Mutating a nanobody against a Lactococcus lactis RepB protein

The target is the RepB C-terminal domain-containing protein of Lactococcus lactis.

Target sequence: MKSKYTTLLLENMLLSPFEMQDTKIMAGLQVHVYPLYDELKELRGLNSVKDHLSYVASRREEYSEHNIARYLKKAIEQYLPTVKRQDLNHE

Starting nanobody, numbered sequentially along the chain: QWQLVESGGGLVQAGGSLRLSCTASGFTFSGARLGWYRQTAGNEREWVAFIYTGGETYYADSVKGRFTISRDNAKNTVYLQMNSLKPEDTAVYYCAAVARELRRLSWGQGTPVTVSS

Predicted complex (target, then binder):
């Protein structure tokens, strides 16, 4: 558990301790997922990251994608543009 | 409307045992990831044990070998068997669920556990 996001994923039951041993999953998270959550954190703060992770955790079982890094990548890629549109409208 | 109702907490001496139960309704229990968390005053909730849909279990290092999580899908109930209890296990214990019908990671009301020395 070297990254704050990895701890949050575990605590939301999004990432299992077994998956944490999979180097391909962890590389996918570090390269493709965590930078997008960094962007969300910059726009809306850490509580928005926690809220989004809690929400996507509740939807996890609806999707056939078993690779958590691919799932989270799709989820944050769908969400982040809506946040950016909201910021443009408020400015 | 969903519910998670914890029970089985109480006062117990160090070295003793308790079994917590959490009965669920309003969501597809067999498709849920379930867990137990605990919280002491002034701190964030911390995870204790998880049980996934396929039956895989995971434990925090502080409870490995002493606590056992299990589920009975026929009764919509998740359990936490707590053995060899220590005063540092004193907390409010929360049942939690992640499921399709629950829009977020969801918790029950909590059941307090006090372990006296």
């Amino acid at each position: 558990m070297k990254s704050k996001y990895t701890t949050l994923l575990l605590e939301n039951m999004l990432l299992s301790p077994f998956e944490m041993q999979d180097t391909k999953i962890m590389a996918g998270l570090q390269v493709h997922v965590y930078p997008l959550y960094d962007e969300l954190k910059e726009l809306r703060g850490l509580n928005s990251v926690k809220d989004h992770l809690s929400y996507v955790a509740s939807r996890r079982e609806e999707y056939s994608e078993h690779n958590i890094a691919r799932y989270l990548k799709k989820a944050i890629e769908q969400y982040l543009p809506t946040v950016k549109r909201q910021d443009l409208n408020h400015e | 409307q969903w519910q998670l109702v914890e029970s089985g907490g109480g006062l117990v001496q160090a070295g003793g045992s308790l079994r917590l139960s959490c009965t669920a309704s309003g969501f597809t229990f067999s498709g849920a990831r379930l867990g137990w968390y605990r919280q002491t005053a002034g701190n964030e909730r911390e995870w204790v044990a998880f049980i996934y849909t396929g039956g895989e279990t995971y434990y925090a290092d502080s409870v490995k070998g002493r606590f056992t999580i299990s589920r009975d899908n026929a009764k919509n109930t998740v359990y936490l068997q707590m053995n060899s209890l220590k005063p540092e296990d004193t907390a409010v214990y929360y049942c939690a669920a992640v499921a399709r019908e629950l829009r977020r990671l969801s918790w029950g009301q909590g059941t307090p556990v006090t372990v006296s020395s």

All structures and binding effects described here are computed predictions; none is a measurement.

Round 1. The binder's R33, in CDR1, forms a salt bridge with target E61, rests against target M13 and hydrogen-bonds to its backbone. If R33H were the only change, would predicted binding stay the same? No, it would fall sharply. The variant has no reliable pose, but histidine is probably too short and too weakly charged to replace arginine.

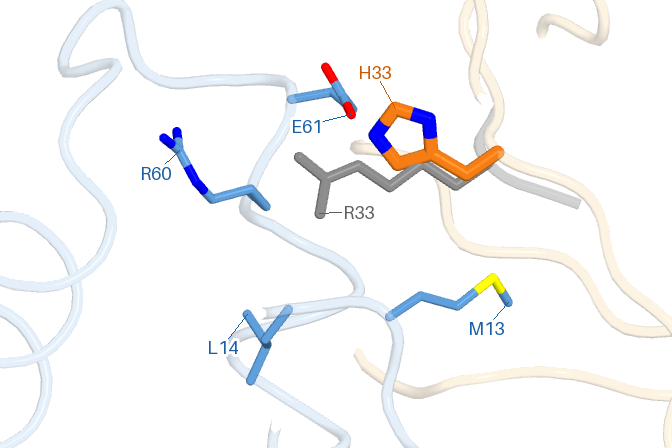
R33H laid onto the earlier pose, with the old side chain gray, the new one orange and target M13, L14, R60 and E61 blue. Throughout, dashed lines are the polar contacts of just the one model drawn; the description keeps to bonds found in a majority of the models.

Round 2. R33M puts a flexible, neutral side chain in place of the same link to target M13 and E61. Does it weaken or strengthen predicted binding? It weakens it greatly, and the starting design remains the current lead. No dependable pose emerges, perhaps because methionine can supply neither the salt bridge nor the hydrogen bond.

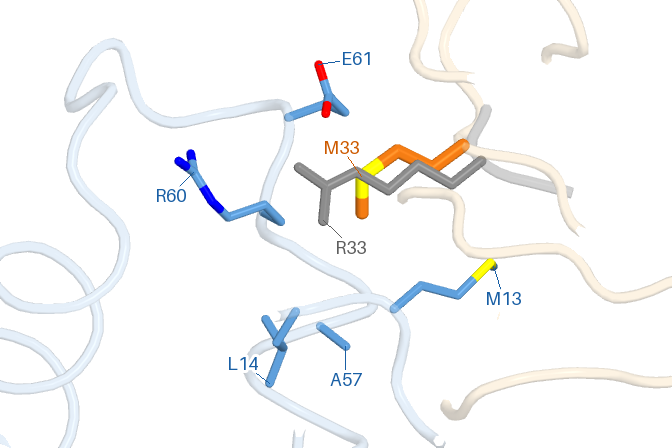
R33M beside target M13, L14, A57, R60 and E61.

Round 3. In CDR3, the binder's R103 hydrogen-bonds through its backbone to target S58, with its positive charge close to target R59. What is the verdict on R103N? Favourable: predicted binding improves, and this variant becomes the current lead. N103 hydrogen-bonds to R59, while the binder's R100 gains a backbone-to-backbone bond with S58 and its V98 loses touch with target M13. Trading charge repulsion for a hydrogen bond likely explains the gain.

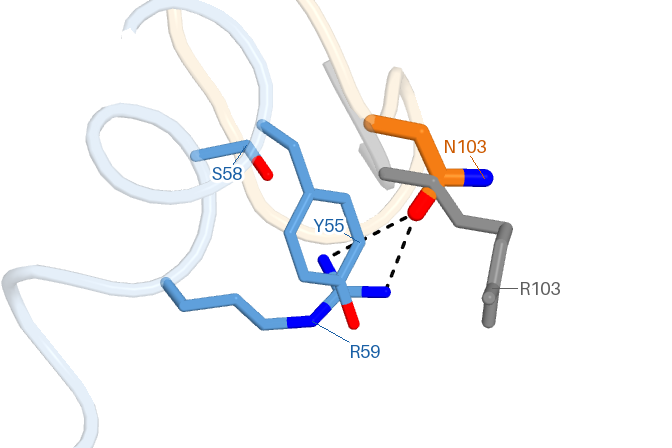
R103N with target Y55, S58 and R59.

Round 4. The binder's F50, in CDR2, lies against the hydrophobic target residues L10 and M13. Does modelled binding survive F50R intact? No, it weakens severely. The nanobody can no longer be placed with confidence, plausibly because a charged group is costly to bury against such a greasy surface.

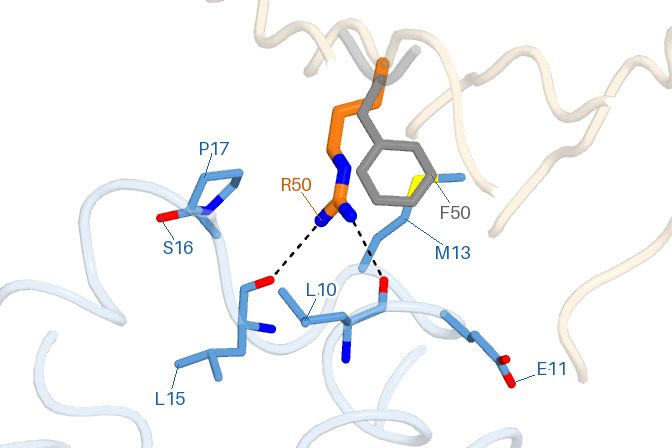
F50R among target L10, E11, M13, L15, S16 and P17.

Round 5. The binder's L105, in CDR3, bonds to target S54 through its backbone. Is predicted binding better after L105T, or not? Not better; it is about the same, and the current lead keeps leucine. T105 retains the backbone bond and adds a hydrogen bond to target N12. The binder's R33 shifts from target M13 to R60 and E62, its Y37 bonds to the backbone of target L10, and its F50 leaves L10. These gains and losses may cancel.

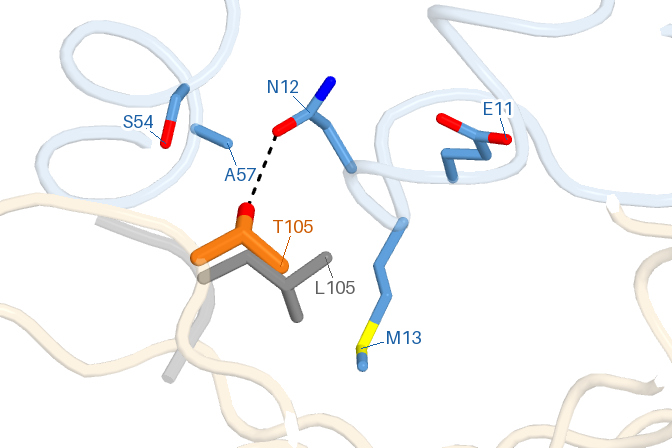
L105T near target E11, N12, M13, S54 and A57.

Round 6. F50G removes the binder's ring that covers target L10 and M13. Does it do anything to computed binding at all? Yes, it weakens it drastically. There is no trustworthy pose to inspect, but glycine presumably leaves the hydrophobic patch uncovered and may loosen the binder's own strand.

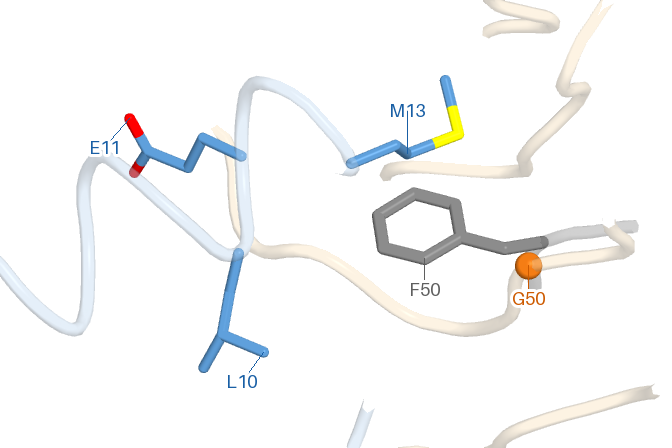
F50G facing target L10, E11 and M13.

Round 7. In the current lead, which carries N103, the binder's R33 touches target M13 and R60, bonds to the M13 backbone and pairs with target E61. With R33H as the only difference, would predicted binding hold steady? No, it would drop steeply. Again no pose is convincing, which suggests that the gain in CDR3 cannot make up for losing this arginine.

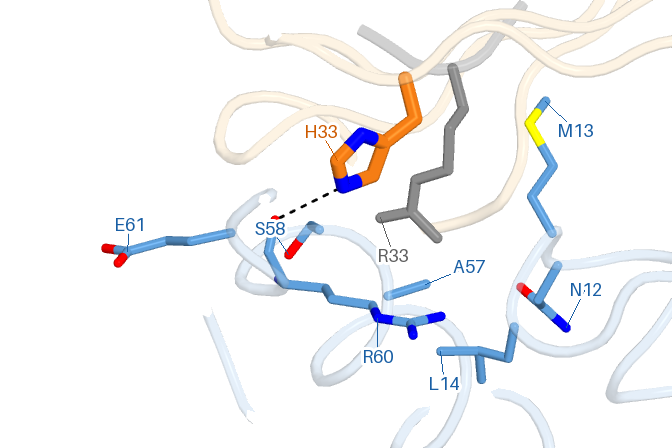
R33H with target N12, M13, L14, A57, S58, R60 and E61.

Round 8. L105Y places a large aromatic side chain where the binder's backbone bonds to target S54. Is it expected to weaken or strengthen binding? To weaken it, by a wide margin. The binding geometry becomes uncertain. Since leucine and threonine both fit, tyrosine may simply be too bulky.

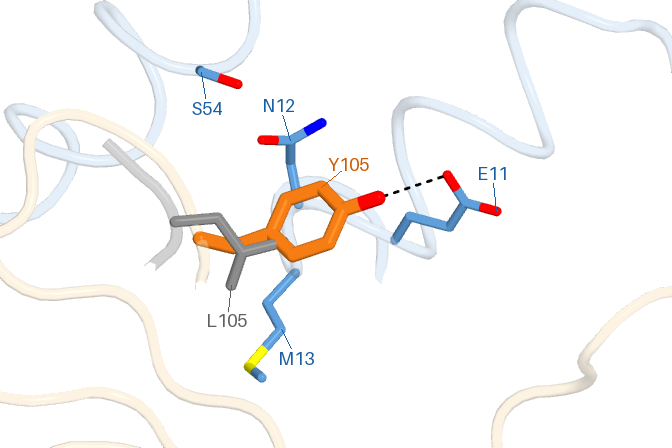
L105Y beside target E11, N12, M13 and S54.

Round 9. The binder's N103 hydrogen-bonds to target R59. What is the verdict on N103S? Unfavourable, with much weaker predicted binding. S103 bonds only through its backbone, to target S58, and the binder's R100 no longer rests on target E62. A new backbone bond from the binder's L102 to S58 does not compensate. Serine is polar too, but probably too short to reach R59.

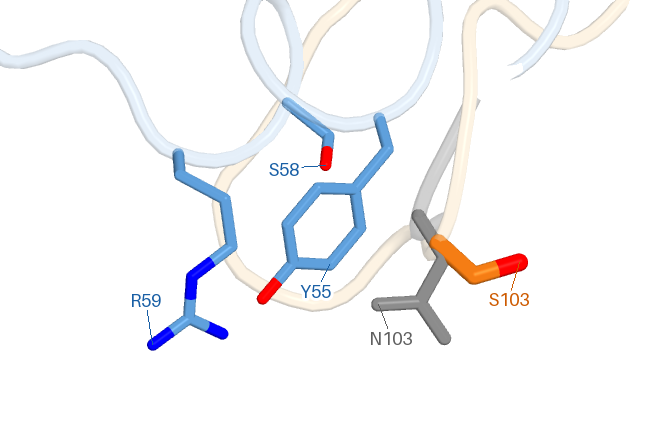
N103S near target Y55, S58 and R59.

Round 10. The binder's Y58, in CDR2, spreads across target S16, P17 and F18. Does predicted binding come through Y58M intact? No, it weakens. M58 touches target L10 and P17, while the binder's W47 loses L10 and its Y52 bonds to the backbone of target L15 instead of M13. A flat ring likely suits the surface around P17 better than a flexible chain does.

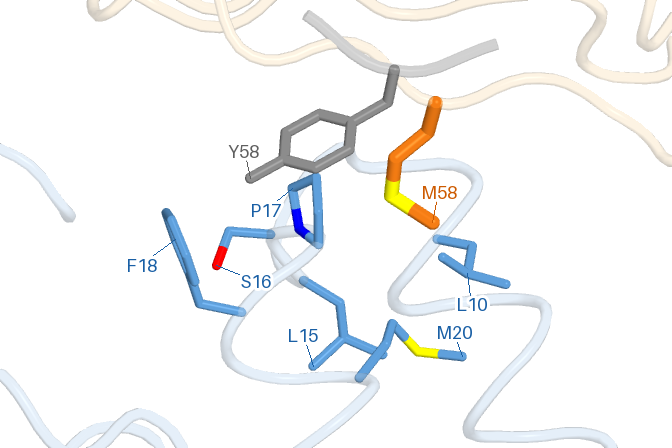
Y58M among target L10, L15, S16, P17, F18 and M20.

Round 11. The binder's Y52, also in CDR2, leans on target M13 and hydrogen-bonds to its backbone. Is modelled binding better after Y52V, or not? It is not; it is far worse. V52 makes no lasting contact with the target, and the binder's F50 loses target L10. Valine seems too short to span the gap that the ring fills.

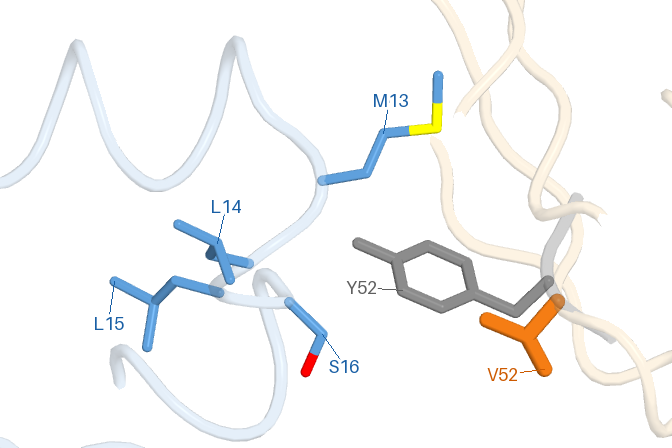
Y52V facing target M13, L14, L15 and S16.

Round 12. N103Q keeps the binder's amide group, which bonds to target R59, but sets it a carbon farther out. Does that do anything to predicted binding? Yes, it weakens it greatly. Q103 makes only a backbone bond to target S58, and the backbone of the binder's R100 also loses its bond to R59. Taken with serine, this suggests that reach matters as much as polarity.

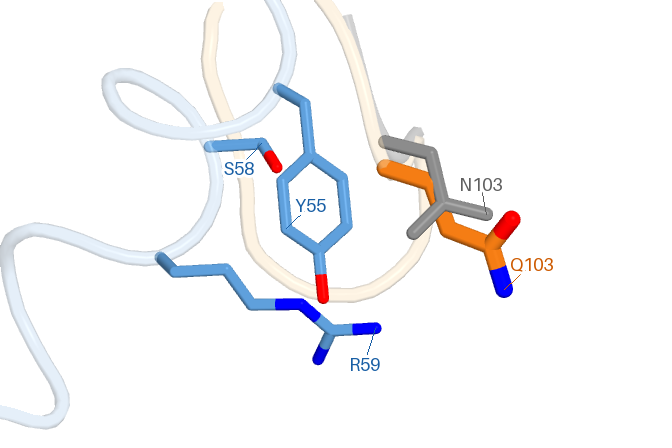
N103Q with target Y55, S58 and R59.

Round 13. The binder's R100, in CDR3, forms a salt bridge with target E62, lies against both E62 and the like-charged target R59, and bonds through its backbone to target S58 and R59. If R100E were the only change, would computed binding stay the same? No, it would decrease sharply. E100 still touches E62 and keeps the backbone bond to R59, but now acid faces acid. That repulsion likely outweighs any attraction to R59.

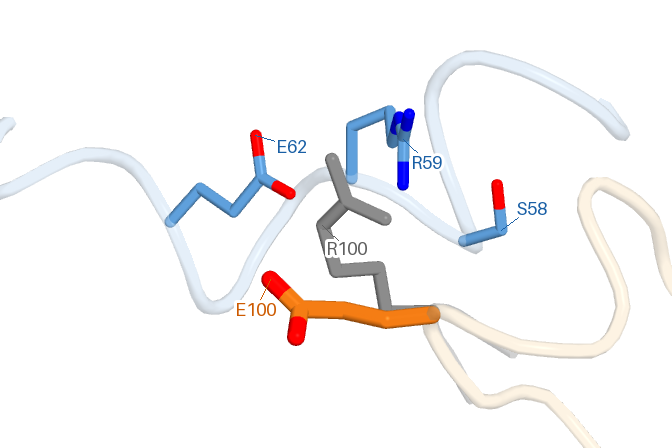
R100E beside target S58, R59 and E62.

Round 14. F50P exchanges the binder's aromatic contact with target L10 and M13 for a small, rigid ring. Does it weaken or strengthen predicted binding? It weakens it. P50 holds M13 but not L10; the binder's W47 also loses L10, and its Y52 loses the bond to the M13 backbone. Partial hydrophobic cover may be why proline costs less than glycine or arginine.

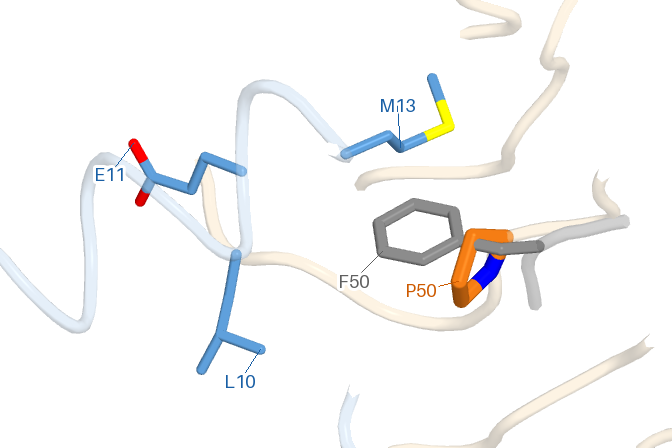
F50P near target L10, E11 and M13.

Round 15. The binder's Y52 rests its ring on target M13 and offers its hydroxyl to that residue's backbone. What is the verdict on Y52F? Favourable: predicted binding improves, and Y52F joins R103N in the current lead. F52 contacts target M13 and S16, the binder's Y37 and V98 close in on M13, and its R104 meets target S54. Set beside valine, this implies that the ring matters and the hydrogen bond is dispensable, with snugger packing around M13 the likely benefit.

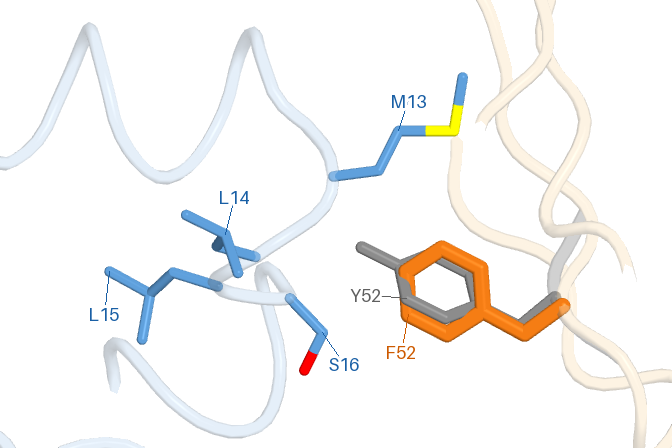
Y52F with target M13, L14, L15 and S16.

Round 16. With F52 in place, the binder's N103 still hydrogen-bonds to target R59. Does modelled binding survive N103Q intact in this setting? No, it weakens. Q103 only grazes target S54, Y55 and S58, and the binder's R100 again loses its backbone bond to R59. The longer side chain apparently cannot position its amide as asparagine does.

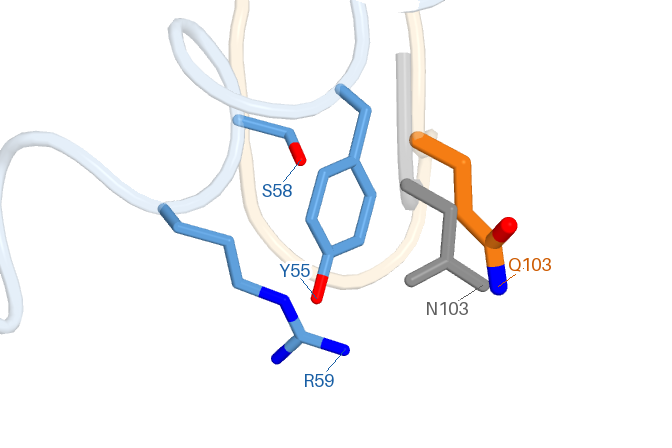
N103Q beside target Y55, S58 and R59.

Round 17. The binder's L105 now sits against target N12 as well as bonding through its backbone to target S54. Is predicted binding better after L105Y, or not? No, it is much worse. As before, no credible pose results, consistent with a site too tight for tyrosine.

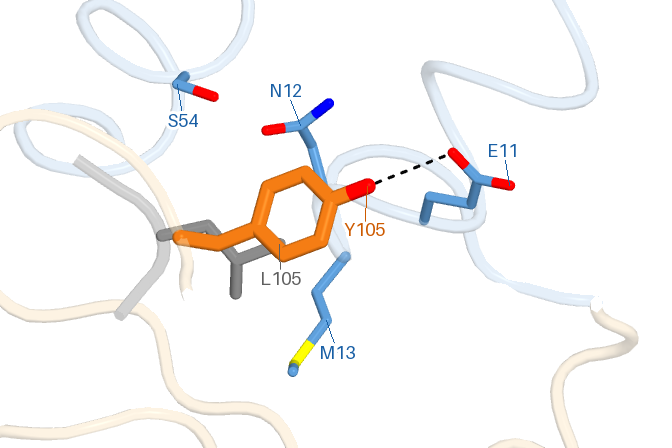
L105Y among target E11, N12, M13 and S54.

Round 18. The binder's R33 presses on target M13 and E61, keeping its hydrogen bond and salt bridge despite the nearby positive charge of target R60. Does R33Y do anything to predicted binding? Yes, it weakens it severely. The complex has no well-defined arrangement. Tyrosine can donate a hydrogen bond, but the missing positive charge opposite E61 is a likely problem, as with histidine and methionine.

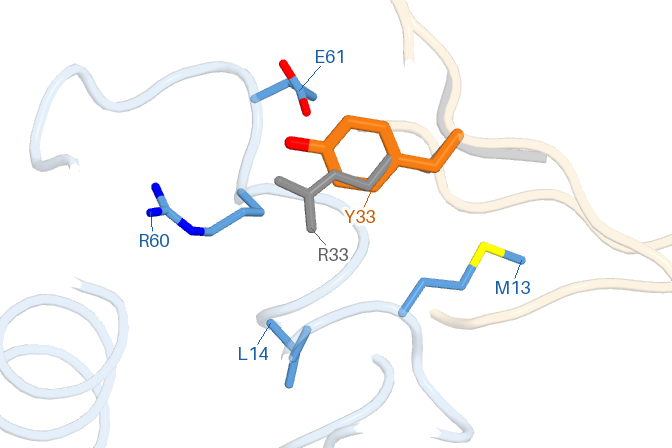
R33Y laid onto the earlier pose, with target M13, L14, R60 and E61.

The best design overall carries R103N+Y52F. Its interface is modelled with confidence, and it is predicted to bind far better than the starting nanobody.

Final sequence: QWQLVESGGGLVQAGGSLRLSCTASGFTFSGARLGWYRQTAGNEREWVAFIFTGGETYYADSVKGRFTISRDNAKNTVYLQMNSLKPEDTAVYYCAAVARELNRLSWGQGTPVTVSS

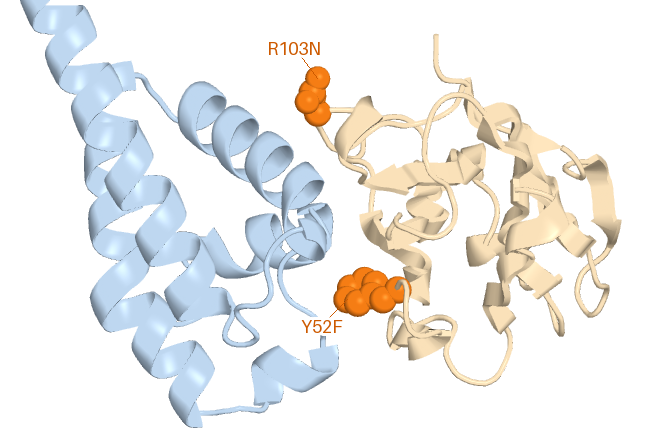
The whole final complex, with the target pale blue, the binder pale orange and its F52 and N103 side chains as orange spheres.

What does this target want from a binder? The predictions favour aromatic cover over target L10, M13, S16 and P17, supplied by the binder's F50, F52 and Y58, with Y37, W47 and V98 also in contact but untested. Position 52 does best with a ring that lacks the hydroxyl, and every non-aromatic replacement tried at 50, 52 or 58 lowers predicted binding.

Along the target's charged helix, they favour binder arginines at 33 and 100, opposite target E61 and E62, and asparagine at 103, which is neutral and apparently well sized to bond with target R59. The binder's R104 also pairs with target D51, though no round tests it. Binder position 105 accepts leucine or threonine. The changes to avoid, on these predictions, are replacing R33, reversing the charge at 100, shortening or lengthening N103, and putting a side chain as bulky as tyrosine at 105.